# Mutations in a minibinder against a CheY-like response regulator

A cysteine, set in a loop between two acidic residues and the hydrophobic start of a helix, marks the site considered here. The target is a Terrabacteria-group response regulator with a CheY-like receiver domain and a helix-turn-helix DNA-binding domain, and the binder is a helical protein of 86 residues. All structures and binding outcomes here are computed, not measured.

Target sequence: MSERISILIAEDCLLVRDSVARALSTDPDVSVVGVAADYDSALEQVDRHRPTMLVTDVRMPPTSTDEGIRLAQWLRTAHPDVGVLVLSQYVEPRYASGLLEGGSAGRGYLLKERVSHFDELGEAVRQVAAGGTVLDPLVVETLLAQPRSAAVLNRLTPREREVLGELATGFSNRMIAQRLVLSQRAVEKHINAIFAKLDLTADDAVDRRVKAVLMFLDGGPG

Starting binder: MTLEEKIRIIRELYFGQSRKHSRLARAWRRGESRLSPEEIIARFNRGERRIIRIARELGLSEEYIEAVRRELRKQKRLLEERLAPQ

Predicted complex (target, then binder):
């Protein structure tokens, strides 16, 4: 019984919620213990059910902006043992950065389009529940496509660059650890460092100006 | 056809719509789209009408159809946000 995974689903879309529940029902070691359709209900139900992990949309009532990210951040202090898999409609690297802020262990970020591929969702749930990290390949691709200075990329250690390359291919933390002959803990530390270093250049007016200049120097906008 | 099978069809159509518009929005944001925002929205509207028509043809309840319509409207608002200039 120690390997059973209990899931709370935080999703206000009936179709997505039903699809997640159906995909997870095919795994006998996984059970859905509750559903929440807004931020406050999700908080209450985590306290009540103490699930292994939360599967959450990014946007839910009340603001429909980043509730799933805020849940993940709150859980780091309130229930640090609860894993989080975030489902996002669109590629938004800043949500991945926010999710992983403070550590990548037990955190996953997938596009909602993956939900209809039951094997991919189930594997992501198992990896996150085991303390691994899961990132949608399209999110990694988008991070790599963003304009970056050579100086920013040069702050990555050689090992961090190797890990980033493996992330871009879609490998799990376990697979990356095997391929690079590292512990999974070491892989998680490298992922955290990578996102912290890349996030330093995002989302303020100075960073945007710097990005524009670097994009111009690197051969122009793509 | 059972209720479960009818709902499965609608879920497949919903996620098909979601994947298509995720790709179109991504192409638009990258400057790779040959379609205008107006054309992308027009395609969304046609897909929405198709999904609702099929749900009615399958005999799904009006309560269920309204829930589907609500979710498609939410998806459309998110698409419109992604298509806005940056």
């Amino acid at each position: 019984m120690s390997e059973r995974i209990s899931i709370l689903i935080a999703e206000d879309c009936l179709l997505v919620r039903d699809s997640v529940a159906r995909a997870l029902s095919t795994d006998p070691d996984v059970s859905v213990v509750g559903v929440a359709a807004d931020y406050d209900s999700a908080l209450e139900q985590v306290d009540r059910h103490r699930p292994t992990m939360l599967v959450t949309d990014v946007r839910m009532p009340p603001t429909s902006t980043d509730e799933g990210i805020r849940l993940a951040q709150w859980l780091r202090t309130a229930h640090p043992d609860v894993g989080v898999l975030v489902l996002s409609q669109y590629v938004e690297p800043r949500y991945a950065s926010g999710l992983l802020e403070g550590g990548s262990a037990g955190r996953g970020y997938l596009l909602k389009e993956r939900v209809s591929h039951f094997d991919e969702l189930g594997e992501a749930v198992r990896q996150v529940a085991a303390g691994g990290t899961v990132l949608d390949p399209l999110v990694v691709e988008t991070l790599l496509a963003q304009p970056r200075s050579a100086a920013v990329l040069n702050r990555l250690t050689p090992r961090e660059r190797e890990v980033l390359g493996e992330l871009a291919t879609g490998f799990s933390n376990r697979m990356i650890a095997q391929r690079l002959v590292l512990s999974q803990r070491a892989v998680e530390k490298h992922i955290n460092a990578i996102f912290a270093k890349l996030d330093l250049t995002a989302d303020d007016a100075v960073d945007r100006r710097v990005k524009a200049v670097l994009m111009f120097l690197d051969g122009g906008p793509g | 056809m059972t209720l479960e099978e009818k709902i499965r069809i609608i879920r497949e159509l919903y996620f098909g719509q979601s994947r298509k518009h995720s790709r179109l929005a991504r192409a638009w944001r990258r400057g790779e789209s040959r379609l205008s925002p107006e054309e992308i929205i027009a395609r969304f509207n046609r897909g929405e009408r198709r999904i609702i028509r099929i749900a009615r043809e399958l005999g799904l309840s009006e309560e269920y159809i309204e829930a589907v319509r609500r979710e498609l409207r939410k998806q459309k608002r998110l698409l419109e946000e992604r298509l806005a200039p940056q």

Each step mutates the running best, initially the starting binder. Mutations always refer to the binder.

## 1. R11P

R11, in binder helix 1, rests against target S19 and R22, despite sharing the latter's positive charge. For the R11P variant, predicted affinity falls relative to the running best. No reliable pose emerges, but proline probably disturbs the helix. R11 stays.

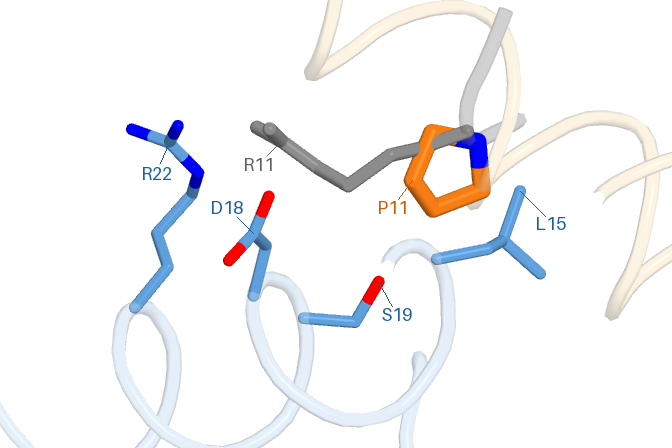
R11P is shown near target L15, D18, S19 and R22, with the old side chain gray, the new one orange and target residues blue. Each close-up shows one of several predicted models, with close polar atoms joined by dashes; the discussion ignores those that don't recur across predictions.

## 2. E71I

E71, in binder helix 3, touches target C13. One would expect the E71I variant to bind far more weakly than the running best. Its placement is too uncertain for contacts to explain the loss, though the position may need a polar group. The mutation is dropped.

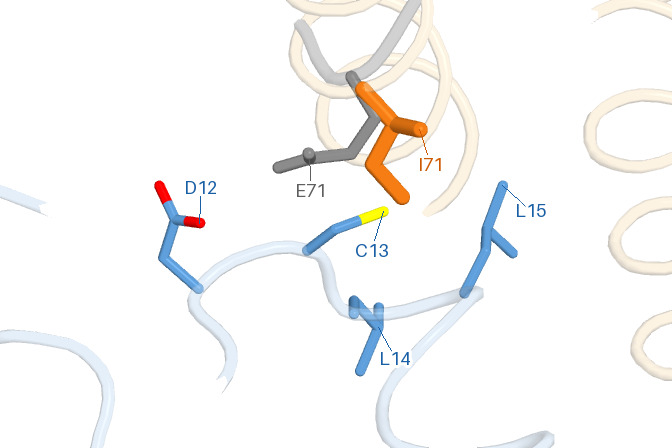
E71I, overlaid on the earlier design's pose, is shown with target D12, C13, L14 and L15.

## 3. E71D

The same glutamate, lying against target C13, is shortened by one methylene. With E71D adopted, the target is predicted to be held far more tightly. D71 still touches the cysteine and also hydrogen-bonds to the backbone of target L14 and L15. These residues begin a helix, where free amide groups suit a carboxylate, and aspartate apparently has the length to meet them. Binder Y14 and K74 also gain contact with target V16 and C13, respectively. E71D is carried forward.

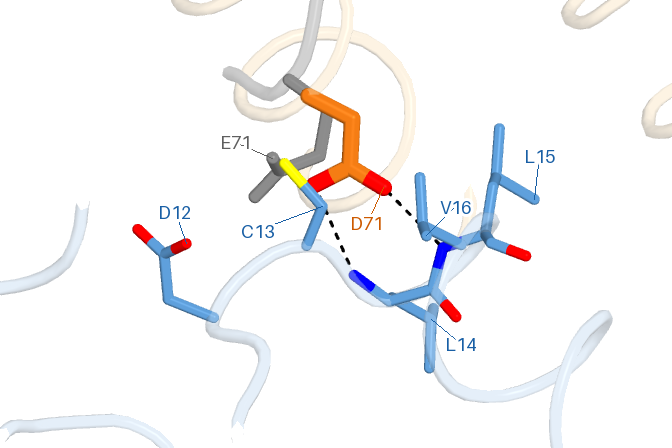
E71D is shown with target residues D12 through V16.

## 4. L78M

L78, in binder helix 3, lies against target R59, Q89 and Y90. If L78M is made, modelled binding is comparable. Methionine reaches the same residues, suggesting that either side chain covers this surface adequately. L78 stays.

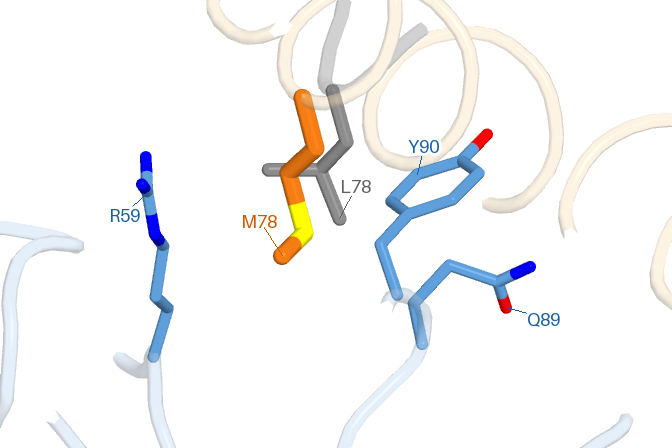
L78M is shown with target R59, Q89 and Y90.

## 5. E4R and R19F

In binder helix 1, E4 forms a salt bridge with target R22, while R19 touches target E113 and hydrogen-bonds to target S116. With E4R and R19F, the binder is predicted to rank alongside the running best. R4 finds no lasting partner, and F19 keeps only the E113 contact. Binder S22 switches its hydrogen bond from target E113 to Q89. The lost interactions may matter little, or opposing effects may cancel. Neither mutation is kept.

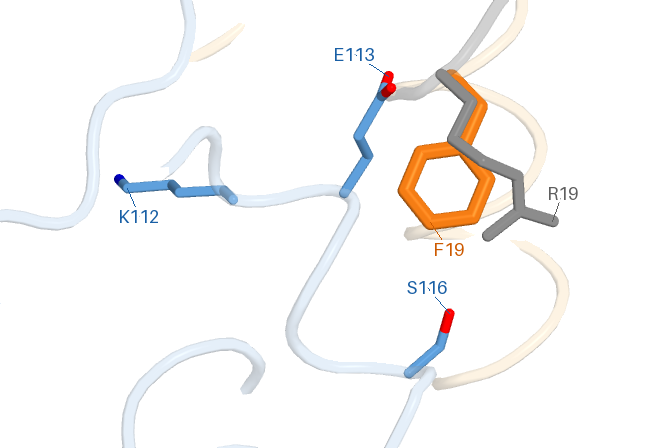
R19F is shown with target K112, E113 and S116.

## 6. Q75M

Q75, in binder helix 3, leans on target Q89. On the computed evidence, Q75M is a gain for binding. M75 keeps that contact and adds a backbone hydrogen bond with target Y90, although binder L78 loses touch with target Q89. The nonpolar side chain may seat this loop more favorably. Q75M is carried forward.

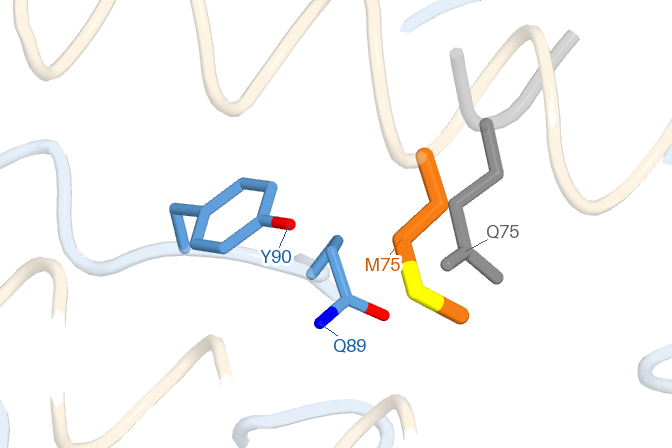
Q75M is shown with target Q89 and Y90.

## 7. I7Q and S18L

In binder helix 1, I7 has no consistent target contact, and S18 hydrogen-bonds to target Q89. For the variant with I7Q and S18L, predicted affinity rises. Q7 only grazes target R22, whereas L18 nestles against target Q89, K112 and E113. The backbone hydrogen bond of binder M75 moves from target Y90 to Q89. Leucine plausibly covers the aliphatic stems of its polar neighbors, but the two mutations' contributions cannot be separated. Both are carried forward.

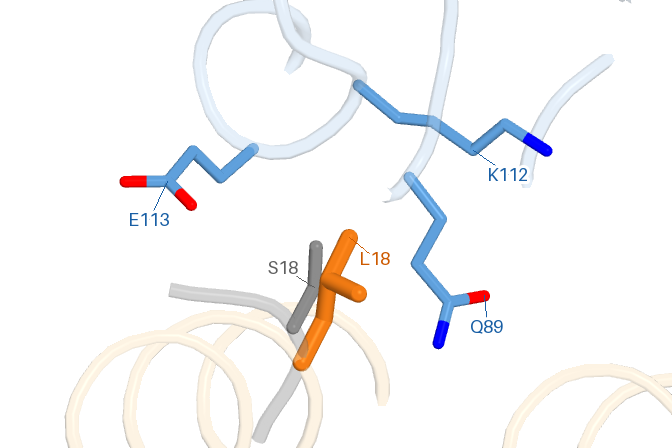
S18L is shown with target Q89, K112 and E113.

## 8. F15I and M75S

F15, in binder helix 1, spans target V16, S19, V115 and S116, while binder M75 rests on target Q89. One would expect F15I with M75S to bind more weakly than the running best. I15 reaches only target E113 and V115, and S75 trades packing against Q89 for an added hydrogen bond to it. Reduced nonpolar coverage is a likely cause, at either position or both. The pair is dropped.

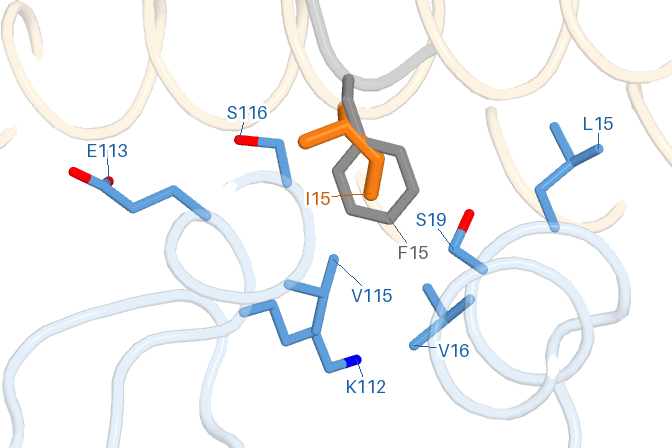
F15I is shown with target residues including V16, S19, E113, V115 and S116.

## 9. D71Y

Binder D71 touches target C13, L14 and L15 and hydrogen-bonds to the backbone of both leucines. Should D71Y be adopted, the target is expected to be held far more weakly. Y71 touches the same residues, but its hydrogen bonds go to the backbone of target D12 and L14. Binder Y64 and A67 lose contact with that leucine. A bulky, neutral phenol seems a poor substitute for a compact carboxylate at the start of a helix. D71 stays.

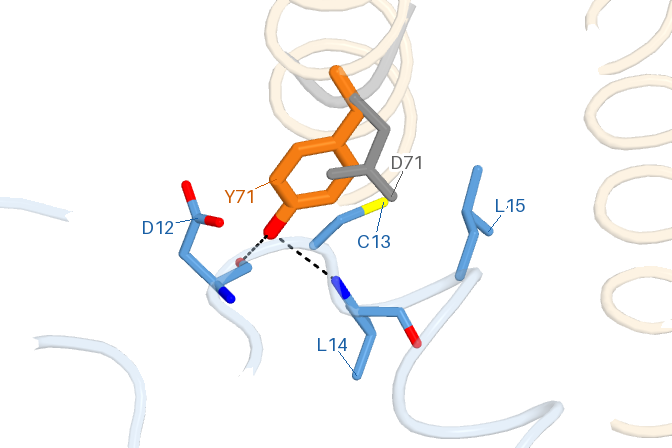
D71Y is shown with target D12, C13, L14 and L15.

## 10. R82Y

R82, late in binder helix 3, lies on target Y90, hydrogen-bonds to the backbone of target V91 and pairs with target E92. If R82Y is made, binding is predicted to be comparable. Y82 keeps only the Y90 contact, and binder R30 loses its salt bridge to target E141. These polar interactions may add little because water competes for them. R82 stays.

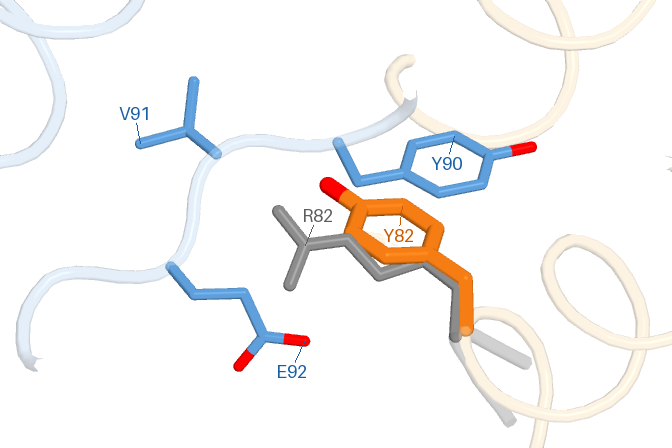
R82Y is shown with target Y90, V91 and E92.

## 11. E4D

Binder E4 forms an ion pair with target R22. With E4D, the binder's predicted rank is level with the running best. The salt bridge survives, so side-chain length seems unimportant here. E4 stays.

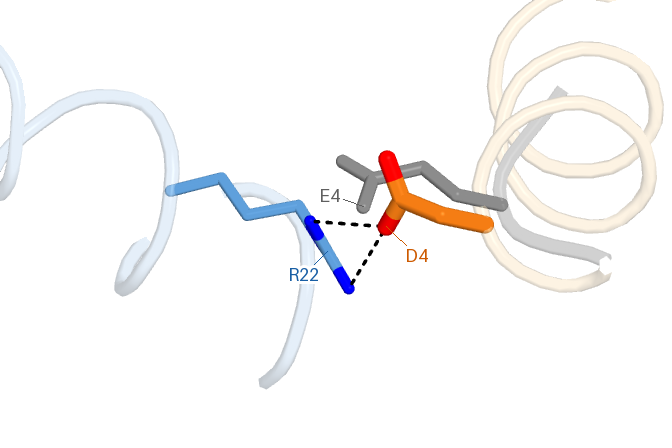
E4D is shown with target R22.

## 12. L18M

Binder L18 sits among target Q89, K112 and E113. As modelled, L18M is neutral for binding. M18 meets the same residues, although binder R26 loses its salt bridge to target E113. Either nonpolar side chain appears to fill the space. L18 stays.

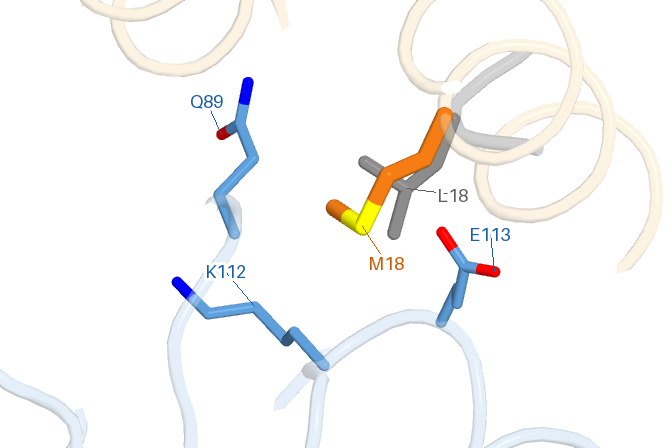
L18M is shown with target Q89, K112 and E113.

## 13. D71E

Binder D71 lies beside target C13 and engages the backbone of target L14 and L15. For the D71E variant, predicted affinity falls sharply. E71 retains only the cysteine contact, and binder K74 loses its salt bridge to target E11. This mirrors step 3 and, since charge is unchanged, suggests that the carboxylate's placement is decisive. D71 stays.

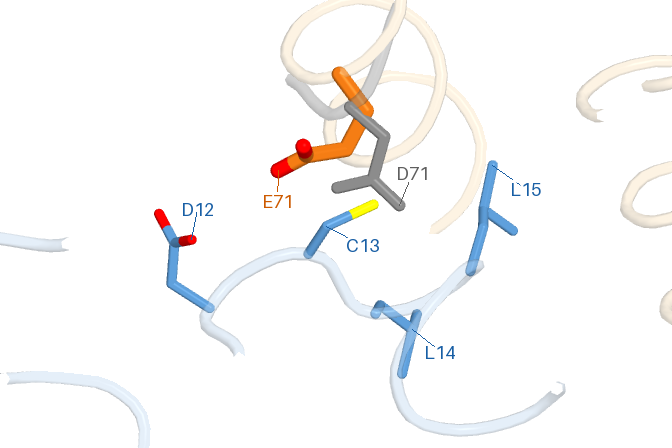
D71E is shown with target D12, C13, L14 and L15.

## 14. E4Y and L78Q

Binder E4 pairs with target R22, and binder L78 covers target R59, Q89 and Y90. One would expect E4Y with L78Q to bind about as tightly as the running best. Y4 replaces the salt bridge with packing against the arginine, while Q78 keeps leucine's partners and hydrogen-bonds to target Q89. Both positions appear tolerant, though compensation is possible. Neither mutation is kept.

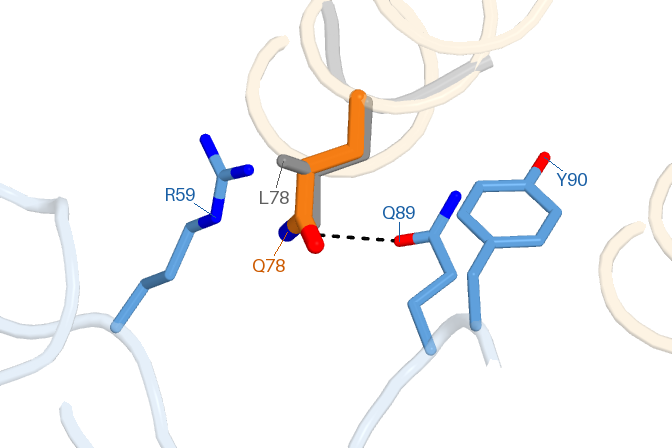
L78Q is shown with target R59, Q89 and Y90.

## 15. A67R

A67, in binder helix 3, touches target L14. Should A67R be adopted, the target is predicted to be held about equally tightly. R67 preserves that contact but approaches target R17, and repulsion may offset any benefit of the longer side chain. A67 stays.

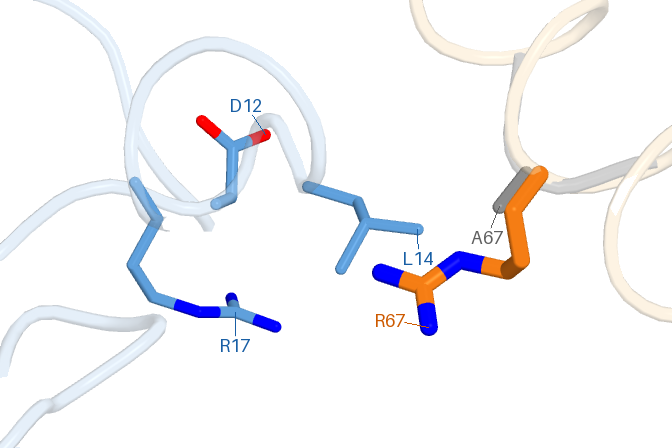
A67R is shown with target D12, L14 and R17.

## 16. Y14I

Y14, in binder helix 1, covers target L15 and V16. If Y14I is made, binding is expected to be poorer. I14 reaches only the leucine, and binder I10 and L18 lose contact with target L15 and E113, respectively. Binder D71 gains a hydrogen bond to the backbone of target V16, but this apparently cannot replace the ring's broad coverage. Y14 stays.

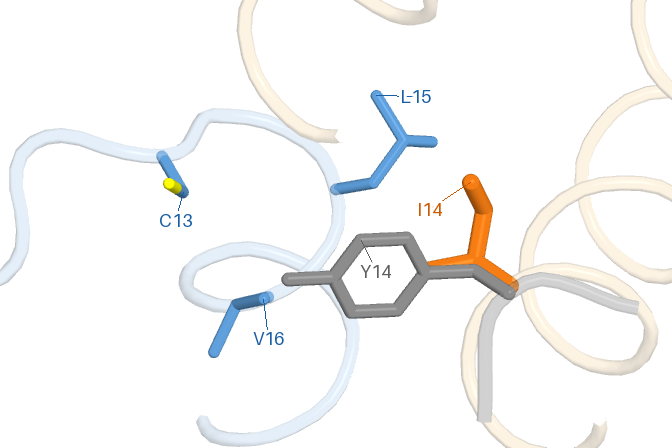
Y14I is shown with target C13, L15 and V16.

## The overall best design

The best design comes from step 7 and carries I7Q, S18L, E71D and Q75M. It is predicted to bind far better than the start, and its interface is modelled with confidence.

Final binder: MTLEEKQRIIRELYFGQLRKHSRLARAWRRGESRLSPEEIIARFNRGERRIIRIARELGLSEEYIEAVRRDLRKMKRLLEERLAPQ

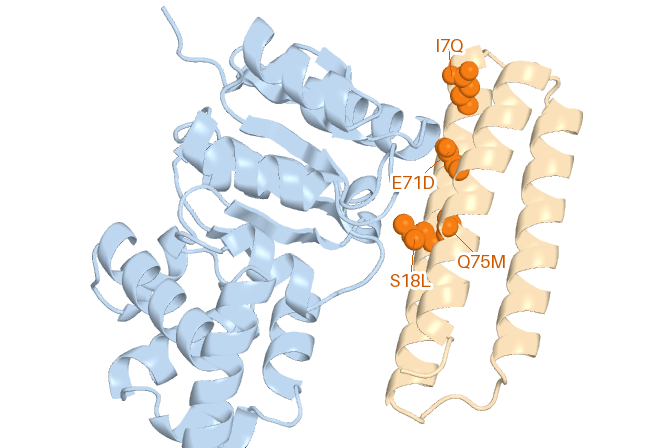
The final complex is shown with the target pale blue, the binder pale orange and side chains that differ from the start as orange spheres.

## What this target wants from a binder

Above all, the predictions favor aspartate at binder position 71, facing the backbone of target L14 and L15. Glutamate is far worse there, as is tyrosine, and isoleucine falls far below even glutamate.

They also favor nonpolar coverage: an aromatic ring at binder position 14 over target L15 and V16, and methionine at 75 against target Q89. Phenylalanine at binder position 15 and leucine at 18 fit this pattern, although their advantage is seen only in paired mutations, and methionine serves equally at 18.

Binder positions 4, 19, 67, 78 and 82 accept the substitutions tried, some only in pairs, so the salt bridges to target R22 and E92 appear dispensable. The predictions argue against proline at binder position 11, smaller side chains over the target's hydrophobic patch, and displacing the short carboxylate from the start of its helix.